The target is a bacterial UspA domain-containing protein.

Target sequence: MEFHKILVPVNGTEADDEAIRLACRLAKKDKGKIYAVYVVTIKRSLPLEAEVESEIKKAEELLDHAESIAEEQDYEVETLLLQAREVGPPIVDEAAEQEVDLILMGVTYQRRFGQFSLGNTVPYVLKNAPCRVILYHQYTP

Starting minibinder: DEEDEENKLIYKAIDAETGKLIGIAEMIGNKANIKFFDPEIEKLYEVYPKDNKKSFILVHEDDYEEFLEKFKEILSQ

The two are predicted to dock like this:
């Protein structure tokens, strides 16, 4: 298993920072490239190309933060802002387009009644990804 | 049991700091059933979820050996 190109979806949760840190640790030996990706979901009442200033600003702030975390690890990431109706499909499509070796997803789901809820994005990515996927479960204080 | 076992995926849970195999996860739909080998870890997830600081990596069972070999090299650096 090689770590030449790692895609890290970020979503503004507590897990983002630790997922970026882990990606840096995995990629550093082989000088791999890291893509930090944020997906802006666009309401169906708007065209896909709509630029909602508040959503773009939020996305840019999250991606700038991801860059700062990588800099603390002496590592660079490439940031990508994507727009779509749902979060999962553009992650899978971007992984295929960039020929990513690994999708690394940070999760902070709490266990309830013996089960962890994965939401909708993780299962979509696990089923459809063109590459290997790992989940990095971060506890939630 | 009437659960949808036909789409079950098996993942291995790896301690993010040590690289030890600490559990097995069955993923069905949007849920994951994770069983930890150590009963004390299992109890922490059931009783004190907000005090649990255990971080772990989930990797597909078919990728486990290859990932672990590489990951342990990284941990030893």
């Amino acid at each position: 298993m090689e770590f030449h190109k790692i895609l890290v979806p970020v979503n503004g949760t507590e897990a983002d920072d630790e997922a970026i840190r882990l990606a840096c640790r995995l990629a550093k030996k082989d000088k791999g490239k890291i893509y930090a990706v944020y997906v802006v979901t666009i309401k169906r009442s708007l065209p896909l190309e709509a630029e909602v200033e508040s959503e773009i600003k939020k996305a840019e702030e999250l991606l700038d933060h991801a860059e700062s975390i990588a800099e603390e690890q002496d590592y660079e990431v490439e940031t990508l802002l994507l727009q779509a109706r749902e979060v999962g499909p553009p992650i899978v499509d971007e992984a295929a387009e960039q020929e990513v070796d690994l999708i690394l997803m940070g999760v902070t789901y709490q266990r309830r009644f013996g089960q962890f809820s994965l939401g909708n994005t993780v299962p979509y990515v696990l089923k459809n990804a063109p590459c290997r996927v790992i989940l990095y479960h971060q506890y939630t204080p | 049991d009437e659960e949808d076992e036909e789409n079950k995926l098996i993942y291995k849970a790896i301690d993010a700091e040590t690289g030890k195999l600490i559990g097995i996860a069955e993923m069905i739909g949007n849920k994951a059933n994770i069983k930890f080998f150590d009963p004390e870890i299992e109890k922490l997830y059931e009783v004190y979820p907000k005090d649990n600081k255990k971080s772990f990596i989930l990797v597909h069972e078919d990728d486990y050996e290859e990932f672990l070999e590489k990951f342990k090299e990284i941990l030893s650096q």

All structures and effects here are model predictions, and none has been tested experimentally.

## Trial 1

Where Asn30 to Asp, Lys54 to Arg, Phe56 to Leu and Asp63 to Asn are made together, predicted affinity is preserved. The binder gains a backbone hydrogen bond to the target's Tyr139 through Arg54, while Asn63 gives up the salt bridge to the target's Arg132. These may offset each other. The starting design remains the current lead.

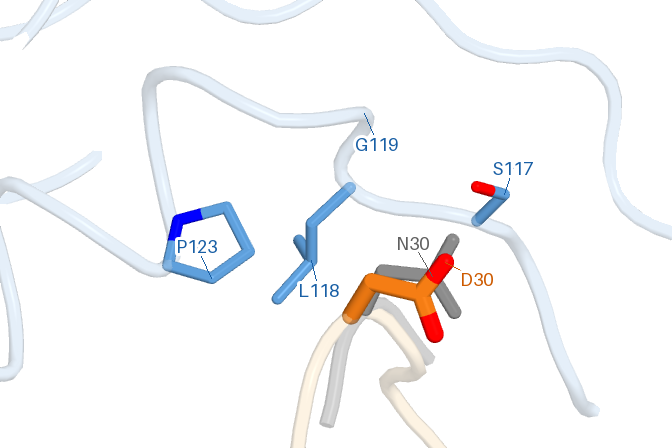
Asn30 to Asp near the target's Leu118 and Gly119, with the old side chain gray, the new one orange and target residues blue. Here and below, any dashes link polar atoms that lie close in one sampled model; some don't hold up in repeat predictions, and the text doesn't count them.

## Trial 2

With Lys53 to Gln, binding is expected to stay level with the current lead. This loop position goes from grazing the target's Tyr139 to resting against it, apparently too small a gain to matter.

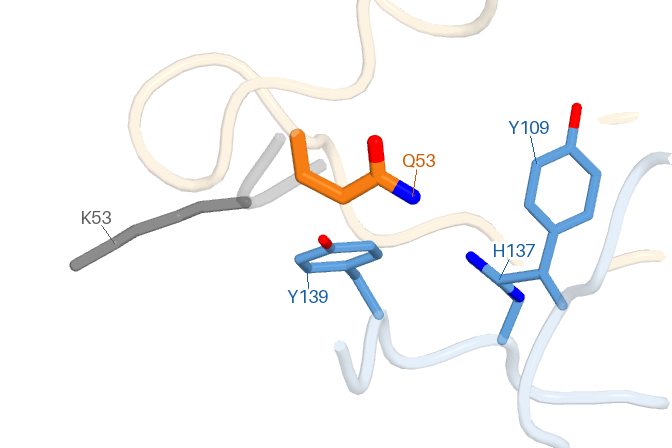
Lys53 to Gln near the target's Tyr139.

## Trial 3

My read on Tyr11 to Leu, Lys53 to Asp, Phe56 to Tyr and Phe67 to Tyr: probably a loss in predicted affinity. The new tyrosines keep the old contacts, but Leu11 loses the packing against the target's Leu126. That is a plausible cause, though it isn't isolated.

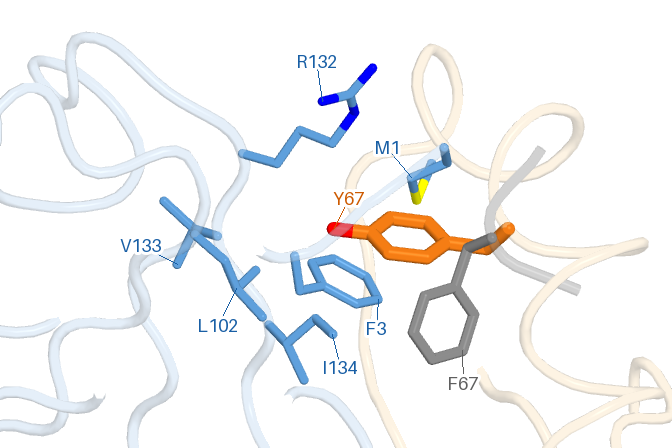
Phe67 to Tyr among the target's Met1, Phe3, Arg132 and Ile134.

## Trial 4

Once Ala16 to Glu is made, the binder is predicted to grip about as tightly as the current lead. This loop residue still touches the target's Tyr136, now also hydrogen bonding to it and forming a salt bridge with Arg25. Elsewhere the binder loses its bonds to the target's Arg111, perhaps cancelling the benefit.

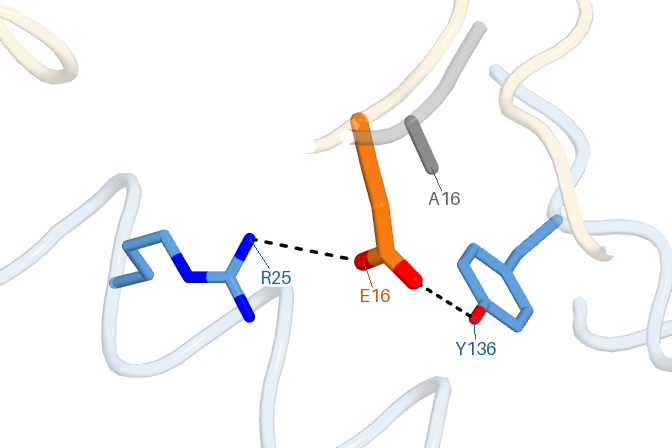
Ala16 to Glu beside the target's Arg25 and Tyr136.

## Trial 5

With Ala32 to Ile, modelled engagement is worse than for the current lead. This third-strand residue keeps its backbone hydrogen bond to the target's Phe116, and now packs against that residue as well as Leu118. However, its binder neighbors Asn33 and Ile34 lose their hydrogen bonds to the target's Gln115 and Arg111. I suspect the extra bulk shifts the paired strands.

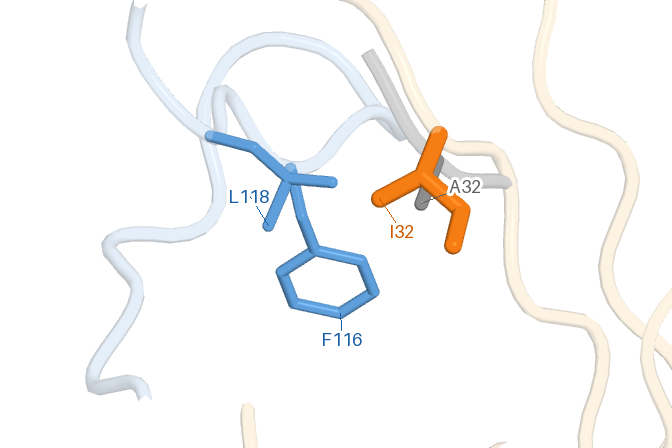
Ala32 to Ile beside the target's Phe116 and Leu118.

## Trial 6

The binder with Ala16 to Leu is predicted to be comparable to the current lead. Leucine touches the target's Tyr136 just as alanine does. Since glutamate is also neutral here, the position looks tolerant.

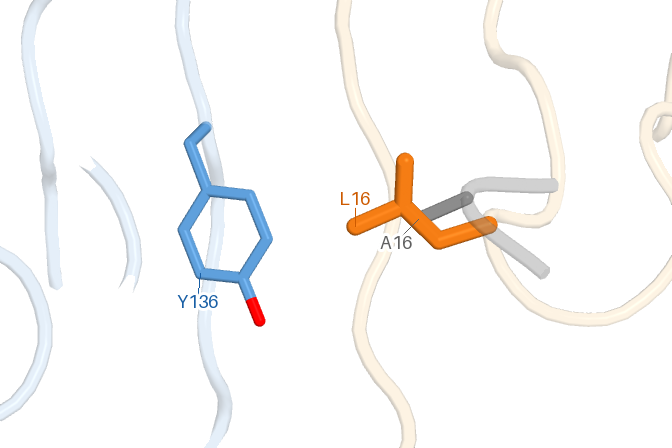
Ala16 to Leu beside the target's Tyr136.

## Trial 7

Where Lys31 to Ile is made, predicted affinity climbs. Both side chains lie against the target's Gln115, but the binder adds contacts elsewhere: Tyr45 with the target's Arg111, Phe56 with its Phe116, and Ser55 with its Tyr139 backbone. Beta-branched isoleucine favors strands, so it may steady the third strand where it pairs with the target. This becomes the current lead.

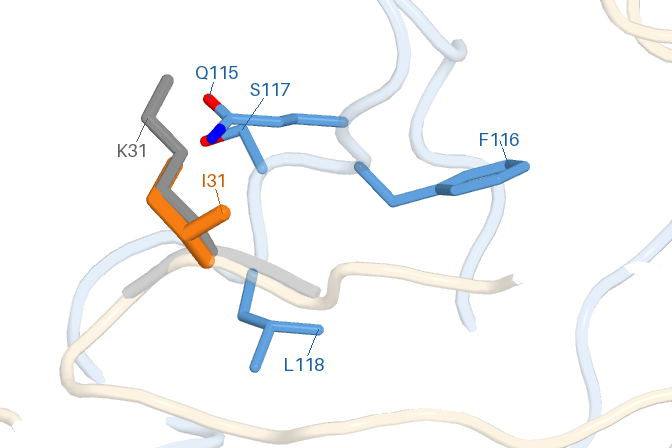
Lys31 to Ile beside the target's Gln115 and Ser117.

## Trial 8

With Tyr11 to Glu, Asn30 to Val, Asp51 to Leu and Lys70 to Asn, binding is expected to decrease relative to the current lead. Val30 keeps its backbone bond to the target's Leu118, but Glu11 only brushes the target's Leu126. Helical Asn70 trades a salt bridge with the target's Asp30 for hydrogen bonds to its Met1 and Lys29. Either the lost ring or the lost charge could be responsible.

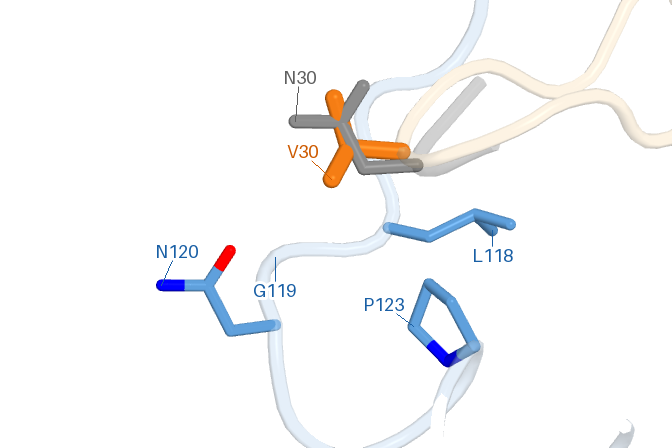
Asn30 to Val near the target's Leu118 and Gly119.

## Trial 9

On Met27 to Lys, my read is a probable drop in predicted affinity. This second-strand side chain leaves the target's Leu118 for Pro123, and the binder's third strand loses hydrogen bonds to the target's Gln115 and Arg111. A charge likely suits this hydrophobic patch poorly.

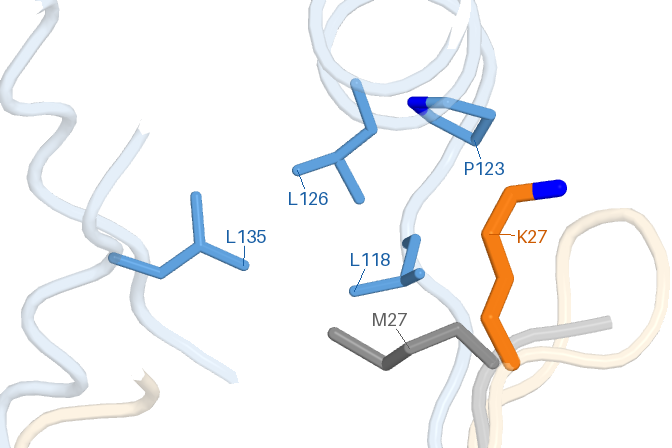
Met27 to Lys near the target's Leu118, Pro123 and Leu126.

## Trial 10

Once Asn30 to Met, Pro49 to Thr, Asn52 to Ser and Leu58 to Trp are made, the modelled grip is looser than the current lead's. Met30 adds contact with the target's Gly119 and Asn120, and Trp58 with its His137. Meanwhile, Ser52 lacks asparagine's hydrogen bond to the target's Tyr109 backbone. The contacts don't single out a cause.

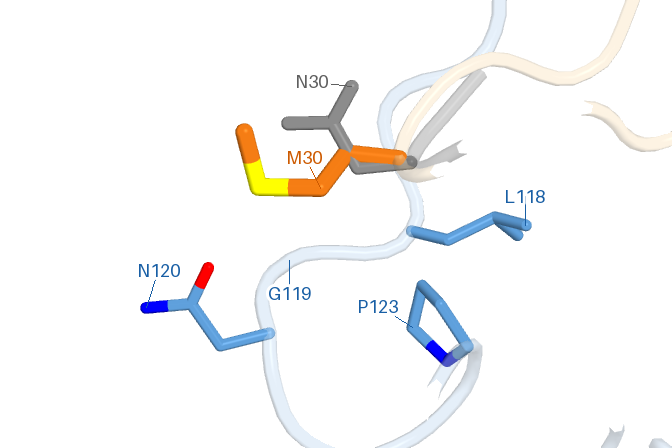
Asn30 to Met near the target's Gly119 and Asn120.

## Trial 11

With Gly29 to Tyr, Pro49 to Tyr, Leu58 to Asp and Leu75 to Tyr, the target is predicted to be engaged far worse than by the current lead. No reliable binding arrangement emerges, so new contacts can't be read. My suspect is Asp58, which puts a charge where leucine lay against the target's Leu135, although the tyrosines could also disrupt the binder.

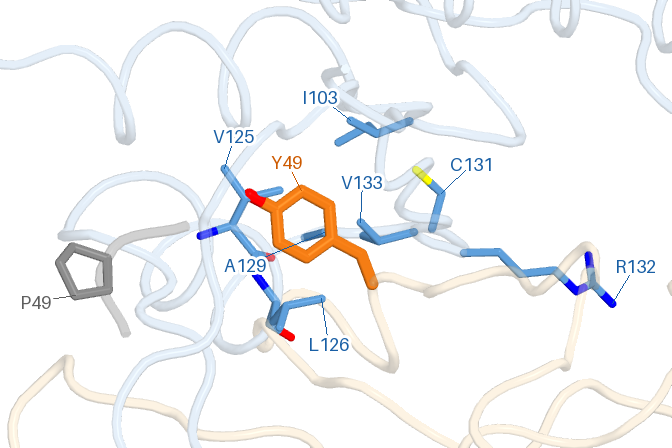
Pro49 to Tyr, with the variant laid onto the earlier design's pose and the target's Val125, Leu126 and Val133 drawn.

## Trial 12

The binder with Ile31 to Leu, Pro49 to Trp, Leu58 to Phe and Glu73 to Thr is predicted to be weaker than the current lead. Phe58 reaches the target's Phe116 and His137 as well as Leu135. But Leu31 moves from the target's Gln115 to Ser117, and Thr73 cannot keep the salt bridge with the target's Lys29. Losing the beta-branching or the charge may outweigh the added packing.

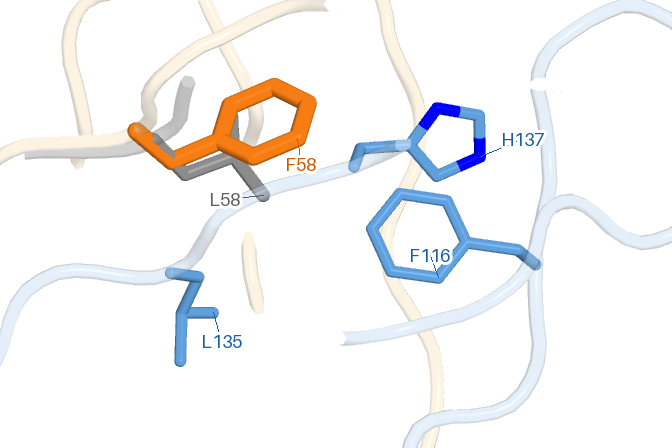
Leu58 to Phe among the target's Phe116, Leu135 and His137.

## Trial 13

Where Asn33 to Thr is made, predicted affinity slips. Threonine keeps the hydrogen bond to the target's Gln115 and also packs against it, while the binder's Ile34 gains backbone pairing with the target's Gly114. The cost may lie further away, where the binder's Lys53 and Ser55 lose contacts with the target's Tyr139, and its Tyr45 with the target's Phe116.

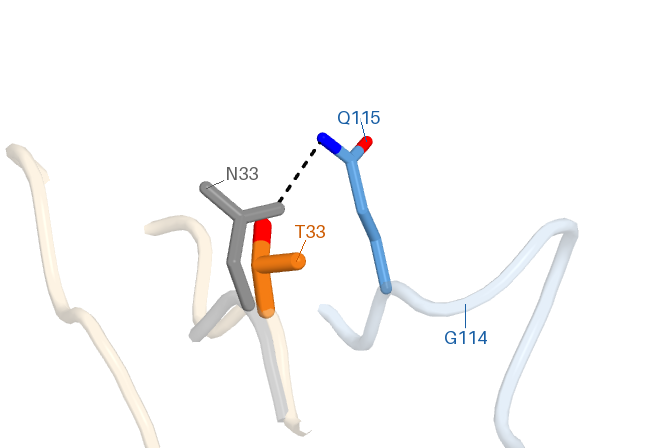
Asn33 to Thr beside the target's Gly114 and Gln115.

## Trial 14

With Asn33 to Thr, Phe36 to Tyr, Ser55 to Asp and Ser76 to Ala, binding is expected to increase relative to the current lead. Thr33 behaves as before, and neither Tyr36 nor Ala76 steadily touches the target, although Phe36 lay against its Phe116. Asp55, on the fourth strand, keeps serine's contacts with the target's Tyr136 and Tyr139. It also hydrogen bonds to Tyr136 and packs against Gln138, despite the like charge of the target's nearby Glu18.

Since Thr33 alone scores as a loss, its companions appear to matter. Asp55 is my guess, but it is never tried alone. All four replacements carry forward into the current lead.

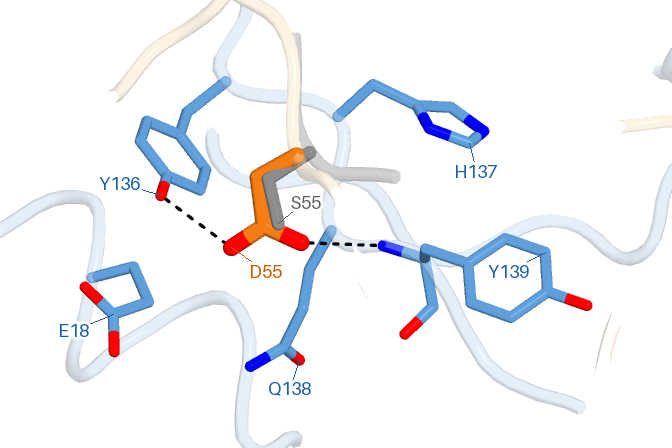
Ser55 to Asp among the target's Glu18, Tyr136, Gln138 and Tyr139.

## Trial 15

My read on Lys50 to Pro: probably no real difference in predicted affinity. This loop position loses its backbone hydrogen bond to the target's Tyr139, and the binder's Glu46 lets go of the target's Phe113 and Gly114. These loop contacts seem dispensable.

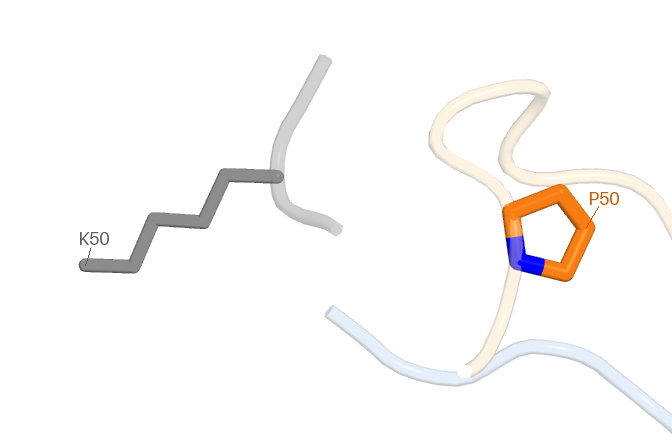
Lys50 to Pro, with the old binder laid onto the new pose and no target residue close enough to draw.

## Trial 16

Once Met27 to Ile is made, the predicted grip is about as tight as the current lead's. Unlike lysine, isoleucine keeps the contact with the target's Leu118, and it also reaches Leu126. This fits a preference for hydrophobic side chains here, but the replacement is not kept.

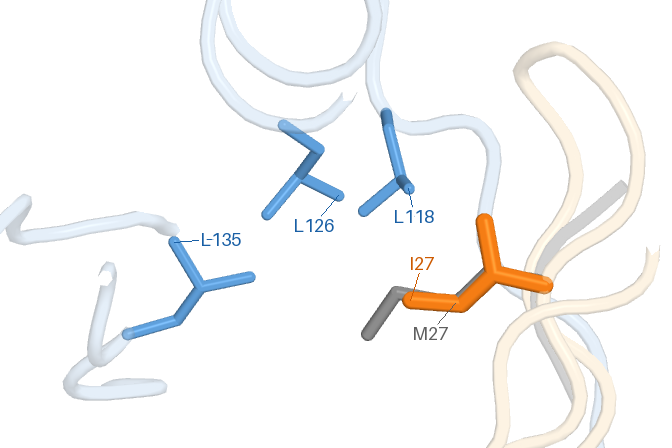
Met27 to Ile beside the target's Leu118 and Leu126.

## What the predictions favor

The best design comes from trial 14, carrying Lys31 to Ile, Asn33 to Thr, Phe36 to Tyr, Ser55 to Asp and Ser76 to Ala.

Final sequence: DEEDEENKLIYKAIDAETGKLIGIAEMIGNIATIKYFDPEIEKLYEVYPKDNKKDFILVHEDDYEEFLEKFKEILAQ

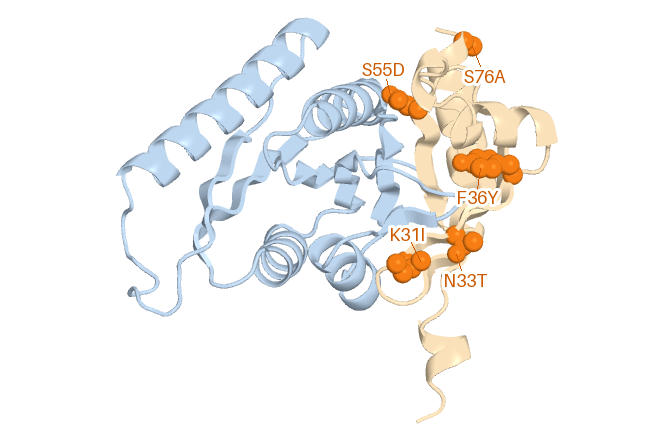
The whole final complex, with the target pale blue, the binder pale orange and side chains that differ from the start as orange spheres.

The predictions favor two binder strands pairing with the target's backbone: positions 30 to 34 along the target's Gly114 to Leu118, and positions 56 and 58 along its His137 and Leu135. On the binder, they favor beta-branched Ile31, small Ala32 and a hydrophobic residue at 27. Tyr11 and Leu58 are worth keeping against the target's Leu126 and Leu135, although their replacements only appear in groups. Thr33 and Asp55 are supported only together with Tyr36 and Ala76.

The binder's last helix supplies hydrophobic Phe67, Phe71 and Ile74 to cover the target's Leu22, Leu26 and Ile134. Its Glu66, Lys70 and Glu73 complement the target's Arg132, Asp30 and Lys29. Binder loop positions 16, 50 and 53 look forgiving.

The things to avoid are bulk at 32, lysine at 27 and, less certainly, a charge at 58 or the removal of those helix salt bridges.